A phenylalanine on a strand near the end of the chain marks the binding site of this target, a bacterial AMMECR1 domain-containing protein. Around it lie nonpolar side chains and several acidic ones. The binder is a helical minibinder of 80 residues.

Target sequence: MRRERIDHAFCDTDELHRLVAPAFVTLTKNTQLRGCIGQLHPEQPLGELIARMACEAAFHDPRFPPLALEEAADIEVEISILTPLEPVGNSGEIHPGEDGLVVEGHGHKGLLLPQVAAKYRWDSSTFLAQTCHKAGLPKDAWKDPHVKIWKFQALVFSDNDFAEV

Starting binder: SKAKKALKKYKEAFKEAEEFAESVDDDDDKPKKELLKKTGLFFARVAILIEIFEKNEDASEEDEELFAEFIAAVAKRFFQ

Folding the sequences together gives this model.
Amino acid sequence: MRRERIDHAFCDTDELHRLVAPAFVTLTKNTQLRGCIGQLHPEQPLGELIARMACEAAFHDPRFPPLALEEAADIEVEISILTPLEPVGNSGEIHPGEDGLVVEGHGHKGLLLPQVAAKYRWDSSTFLAQTCHKAGLPKDAWKDPHVKIWKFQALVFSDNDFAEV
Amino acid sequence: SKAKKALKKYKEAFKEAEEFAESVDDDDDKPKKELLKKTGLFFARVAILIEIFEKNEDASEEDEELFAEFIAAVAKRFFQ
Repeated sequence: MRRERIDHAFCDTDELHRLVAPAFVTLTKNTQLRGCIGQLHPEQPLGELIARMACEAAFHDPRFPPLALEEAADIEVEISILTPLEPVGNSGEIHPGEDGLVVEGHGHKGLLLPQVAAKYRWDSSTFLAQTCHKAGLPKDAWKDPHVKIWKFQALVFSDNDFAEV
Repeated sequence: SKAKKALKKYKEAFKEAEEFAESVDDDDDKPKKELLKKTGLFFARVAILIEIFEKNEDASEEDEELFAEFIAAVAKRFFQ
């Protein structure tokens, strides 16, 4: 039974081995951000990407020191797997809480994940303004026709999804 | 080291299981999605632990045994 269950379980990981999709790994400690790194245009399969982004978030996020062994048990892991980017023509096409945003223009690029807008209960205009700010652009830059706007959805899951049973 | 050898073996076991998964027809999305999530979280945690111990080139045999125990505990969480 256990061996058959494990074999069946590994059969369900096909996407981790074959799928190439954008992904982000977010580490938190005591509910506070401890690292967050991802790639929008990866070349490797999802499983390899997740492993590499986890290490980048733990050891190479310039906002934080490298993760120490004594911290490892206190870290919570969240993974976000992104759908392909879709162009956005107007703010009415954006659904905060479901969509993430990418803005790019004037040599700047920024991204916010769907769960960020959900956490703060932002409307579309606020979400756009905040994504522009993240990119290093003025908050109203999304009104500039030379600024490109993209949306995506994310499969988001964390340690907490499996902590209780 | 024992810890590095165990991790290589663990990585090989994952590759073999993933190759096996390629040959199976699946019509049930819920268990497959839950497995994807569990295995992804496991990959993230194991990768971090591997790099912690790879950076510690002066690790004692006792440290490597603690690392192996920690890897086993992580695996138990997601596969037991």

Every structure and binding effect described here is computed, and none is measured. Each variant is compared with the parent sequence, the best design up to that point.

## Variant 1

Problem: Binder Leu36, in the second helix, touches target Leu16. Does L36F make a better or a worse binder?

Solution: Neither; predicted binding stays comparable, and the parent sequence is kept. The pose shifts and the ring reaches target Phe10, Asp12, Glu15, Leu16, Leu46, Ile81 and Phe157. The contacts do not explain why this wider reach brings no gain.

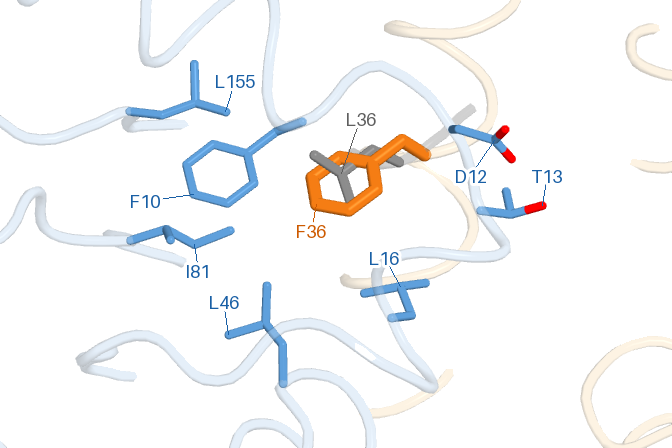
L36F beside target Phe10, Leu16, Leu46 and Ile81, with the old side chain gray, the new one orange and target residues blue. Each close-up shows one of several predicted models, with close polar atoms joined by dashes; the text counts only contacts that most of the models share.

## Variant 2

Problem: Binder Phe79, in the closing loop, has no lasting target contact. Does F79M bind more tightly than the parent sequence?

Solution: No, predicted binding is essentially unchanged, and the edit is set aside. Methionine also stays clear of the target, which probably explains the indifference.

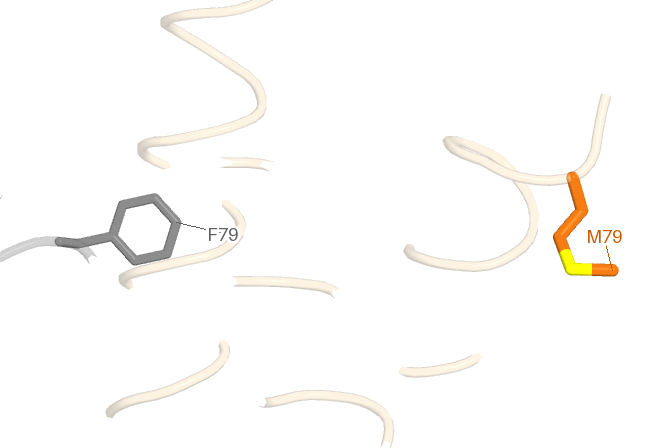
F79M, with the old binder laid onto the new pose and no target residue near enough to draw.

## Variant 3

Problem: Binder Lys37 lies against target Phe157 and Phe162. Where does K37R stand relative to the parent sequence?

Solution: Behind it in predicted binding. Arginine keeps both partners, but the pose shifts: binder Glu34 meets target Phe162, and binder Lys32 leaves target Asp12. The charge is the same, so the bulkier tip may be what fits less well.

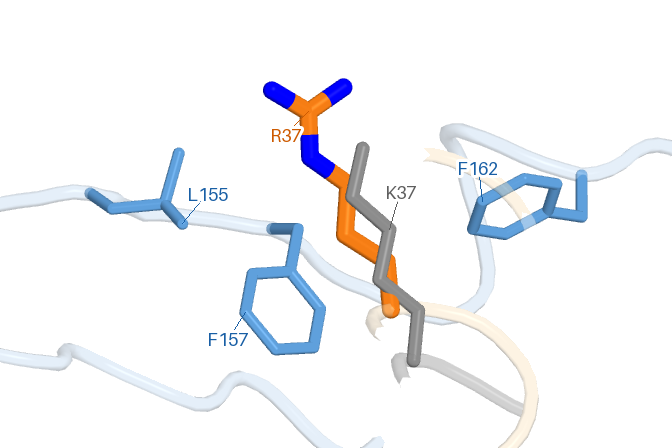
K37R with target Leu155, Phe157 and Phe162.

## Variant 4

Problem: In the second helix, Lys32 touches target Asp12, Phe43 covers target Leu16 and Gly47, and Phe53 meets target Leu69. Is K32H+F43H+F53I a better or a worse binder?

Solution: A worse one, as predicted, so it is dropped. In a shifted pose, His32 and Ile53 make no lasting contact, and His43 keeps only target Gly47. Lost nonpolar cover is a plausible cause, though no edit is isolated.

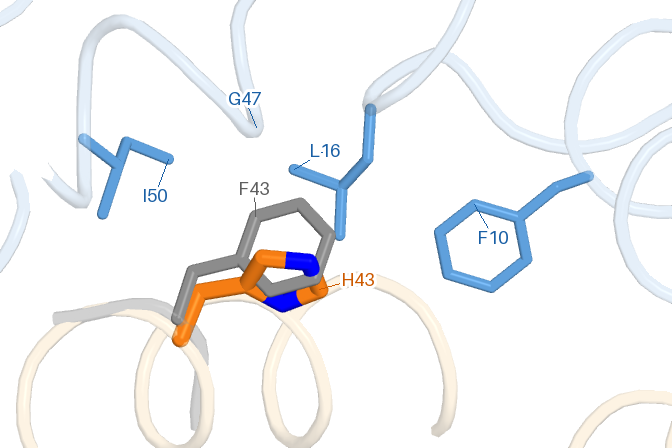
F43H with target Phe10, Leu16, Gly47 and Ile50.

## Variant 5

Problem: Binder Ala6, in the first helix, has no stable target contact. Binder Arg45 touches target Val77, hydrogen-bonds to the Ile75 backbone and forms a salt bridge with Asp159. Does A6L+R45H bind more tightly?

Solution: Yes, it is predicted to, and it becomes the parent sequence. Leu6 remains off the target, while His45 rests against target Val77 and hydrogen-bonds to Asp159. The pose shifts, bringing binder Ala44 to target Val77 and binder Phe78 to target Phe162, although contacts with target Asp12 and Thr13 are lost. The compact histidine may let the helix settle closer, but Leu6 could contribute indirectly.

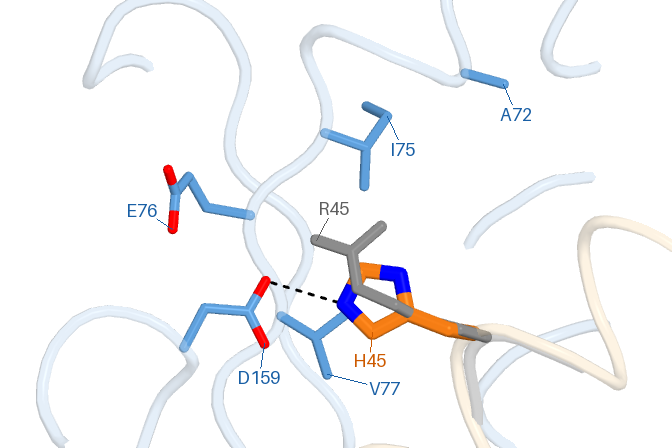
R45H with target Ile75, Val77 and Asp159.

## Variant 6

Problem: Binder Leu36 touches target Phe10 and Leu16, Gly40 grazes target Leu16, Ile50 and Ile79, and Ala47 meets target Ala51. Where does L36V+G40N+A47L stand?

Solution: Far behind the parent sequence in predicted binding. No reliable pose emerges, so new contacts are unknown. Small residues allow a helix to approach closely, and enlarging those at 40 and 47 may prevent this, while valine shortens the reach at 36.

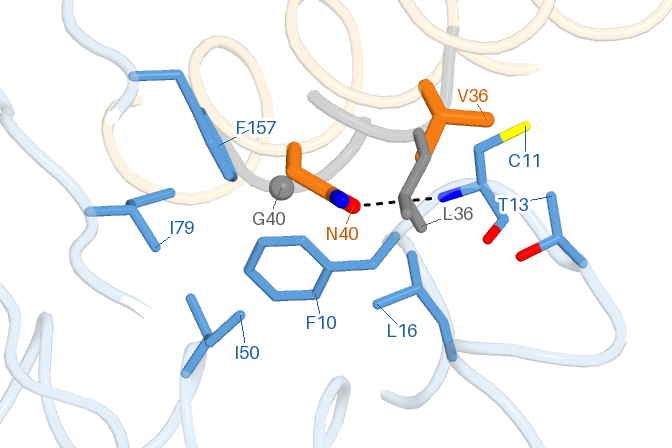
L36V+G40N with target Phe10, Leu16, Ile50 and Ile79.

## Variant 7

Problem: Binder Leu41 nestles among target Val77, Ile79, Phe157, Ser158 and Phe162, and binder Ile48 among target Leu27, Ala54, Ala58 and Phe59. Does L41E+I48Y make a better or a worse binder?

Solution: A far worse one by prediction, with no dependable pose. Burying a charge among nonpolar groups is costly, and tyrosine may be too large for the isoleucine's space. Either edit could be responsible.

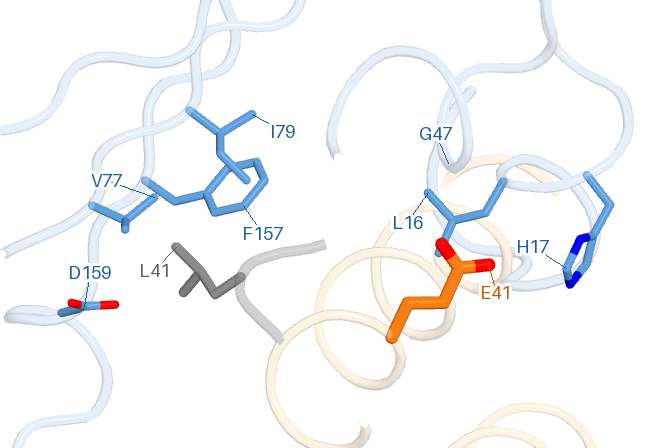
L41E laid onto the earlier design's pose, with target Val77, Ile79, Phe157 and Asp159.

## Variant 8

Problem: Binder Gly40 skims target Leu16, Ile50 and Ile79, and its neighbor Leu41 fills the patch around target Phe157. Does G40R+L41Q bind more tightly?

Solution: No; predicted binding is far weaker, and the binder cannot be placed with confidence. Both edits put polar groups against an oily surface, and arginine probably lacks room. Neither position is tested alone.

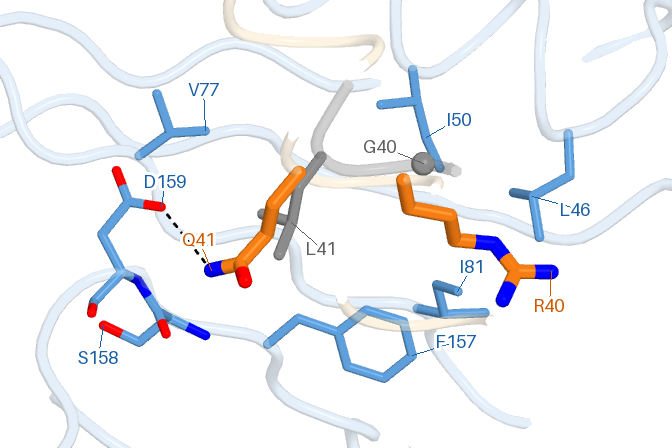
G40R+L41Q with target Ile50, Val77, Ile81 and Phe157.

## Variant 9

Problem: Binder Lys5 and Phe79 have no lasting target contacts, while Leu36 touches target Phe10 and Leu16. Where does K5R+L36F+F79M stand?

Solution: Ahead in predicted binding, so all three edits carry forward. Arg5 and Met79 stay off the target, and Phe36 adds target Leu46, Ile81 and Phe157. Binder Thr39 regains target Thr13, and binder Arg77 reaches target Glu164 and hydrogen-bonds to the Phe162 backbone. Fuller nonpolar packing may help, but L36F and F79M were each neutral on the starting design, so the credit belongs to the combination.

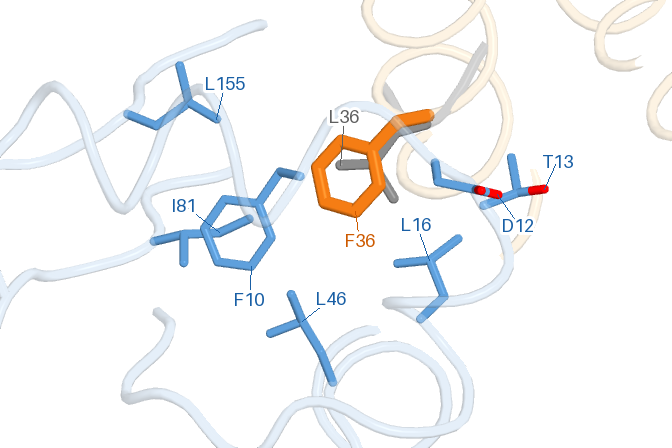
L36F with target Phe10, Leu16, Leu46 and Ile81.

## Variant 10

Problem: In the second helix, Phe42 has no stable target contact and Lys55 just brushes target Phe59. Is F42L+K55M a better or a worse binder?

Solution: It is predicted to be worse and is not kept. Leu42 stays off the target, and Met55 settles against target Phe59. The pose shifts, drawing the first helix toward target Ala72 and Ala73, while binder Glu51 leaves target Cys55 and binder Leu66 and Phe70 leave target Leu69. These losses apparently outweigh the gains.

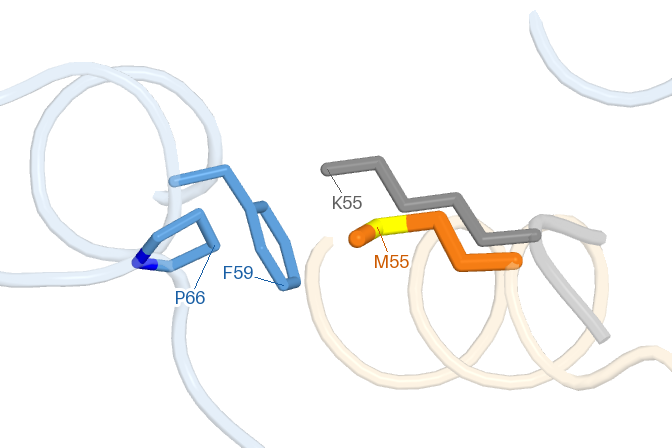
K55M with target Phe59 and Pro66.

## Variant 11

Problem: Binder Ala44 sits lightly against target Ile50, Ala54 and Val77, and binder Ile52 contacts target Phe59 and Leu69. Does A44Y+I52V bind more tightly?

Solution: No; computed binding is far weaker, and no trustworthy pose is found. Tyrosine probably overfills the space at 44, and valine may leave a gap at 52, but their effects cannot be separated.

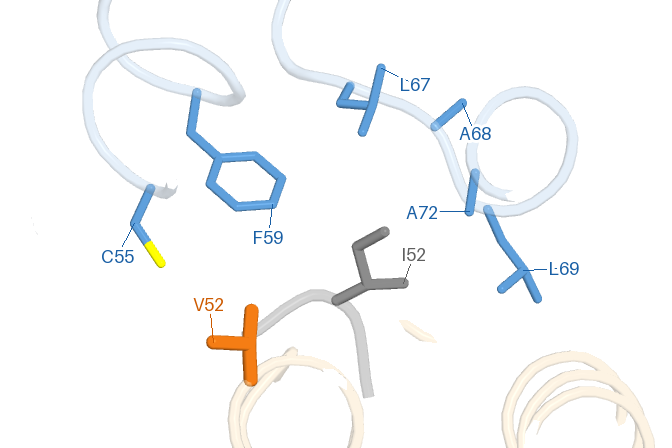
I52V laid onto the earlier design's pose, with target Cys55, Phe59 and Leu69.

## Variant 12

Problem: Binder Phe70, in the third helix, lies across target Leu69, Ala72 and Ala73. Where does F70L stand?

Solution: Ahead in predicted binding, and it becomes the parent sequence. Leucine keeps only target Ala73, and binder Phe36 replaces Thr39 against target Thr13. The contacts alone do not explain the gain, though a smaller side chain may sit more easily at this edge.

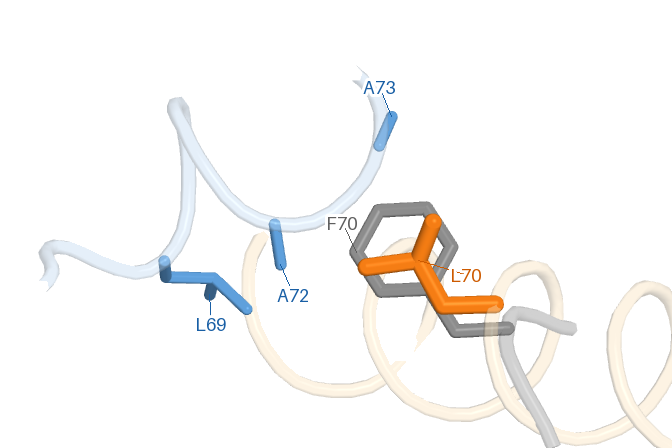
F70L with target Leu69, Ala72 and Ala73.

## Variant 13

Problem: Binder Phe36 spans the patch around target Phe10, Leu16 and Phe157, His45 touches target Val77 and hydrogen-bonds to Asp159, and Leu70 meets target Ala73. Does F36L+H45K+L70F make a better or a worse binder?

Solution: A far worse one in the prediction. Leu36 keeps only target Leu16, Lys45 forms a salt bridge with target Asp159 but loses Val77, and Phe70 has no lasting contact. Binder Arg77 also lets go of target Asp159. The salt bridge seems unable to repay so much lost packing.

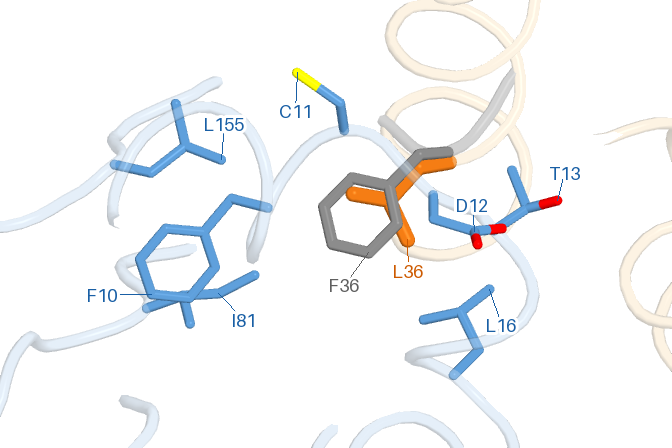
F36L with target Phe10, Thr13, Leu16 and Ile81.

## Variant 14

Problem: Binder Lys37 rests against target Phe157 and Phe162, His45 against target Val77 and Asp159, and Lys76 against target Val165. Does K37E+H45E+K76I bind more tightly?

Solution: No; binding is expected to be far weaker. The glutamates keep their nonpolar partners, but Glu37 lies near target Asp161 and Glu45 near target Asp159, while Ile76 loses contact. Repulsion from this acidic stretch is a likely contributor.

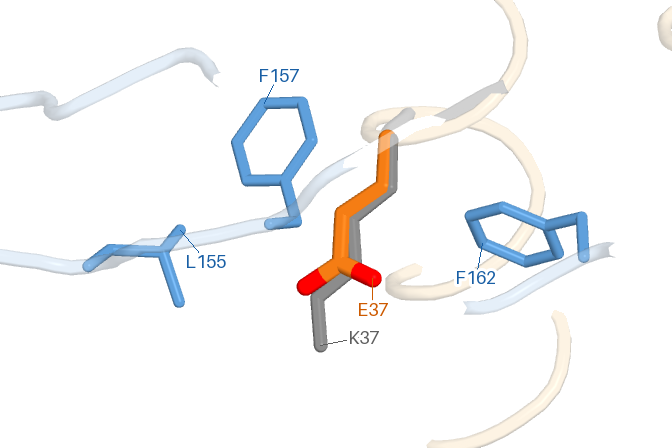
K37E with target Leu155, Phe157 and Phe162.

## Variant 15

Problem: Binder Lys32 and Leu49 only graze target Cys11 and Ala72, respectively, while binder Phe78 leans on target Asp159 and Phe162. Where does K32E+L49V+F78V stand?

Solution: Far behind the parent sequence in predicted binding. None of the new side chains holds a contact. The pose shifts, with the first helix gaining contacts as the third leaves target Leu69 and Ala73. Losing the ring at 78 may loosen that helix, but the edit is not isolated.

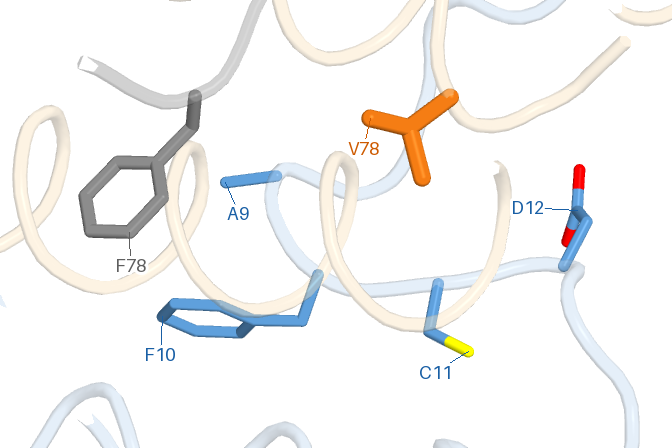
F78V, with the old binder laid onto the new pose, and target Ala9, Phe10, Cys11 and Asp12.

## What the target asks of a binder

The best design overall is variant 12, which carries K5R+A6L+L36F+R45H+F70L+F79M. It is predicted to bind far better than the start, with a confidently modelled interface.

Final binder: SKAKRLLKKYKEAFKEAEEFAESVDDDDDKPKKELFKKTGLFFAHVAILIEIFEKNEDASEEDEELFAELIAAVAKRFMQ

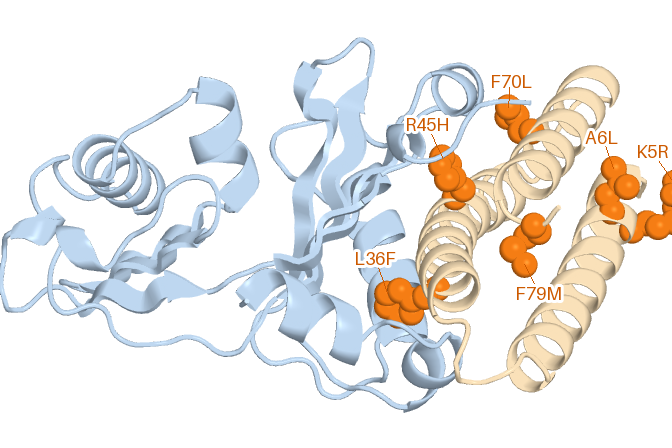
The final complex, with the target pale blue, the binder pale orange and side chains that differ from the start as orange spheres.

The predictions favor a second helix that carries the interface on a nonpolar face. Binder Phe36 fills the patch around target Phe10 and Leu16, Leu41 meets target Val77 and Phe157, Phe43 covers target Leu16, and Ile48 and Ile52 flank target Phe59. Between them, binder Gly40, Ala44 and Ala47 appear to need to stay small.

Along the target's acidic tail, the favored design has lysine at binder position 37, histidine at 45, Arg77 pairing with target Glu164, and Phe78 against target Phe162. At binder position 70, leucine is preferred to phenylalanine.

The predictions argue against bulk at the small positions, polar groups at 41, arginine at 37, and acidic side chains near target Asp159 and Asp161. Only the preferences for Lys37 over arginine and Leu70 over phenylalanine rest on single edits; the rest are inferred from contacts and combined edits.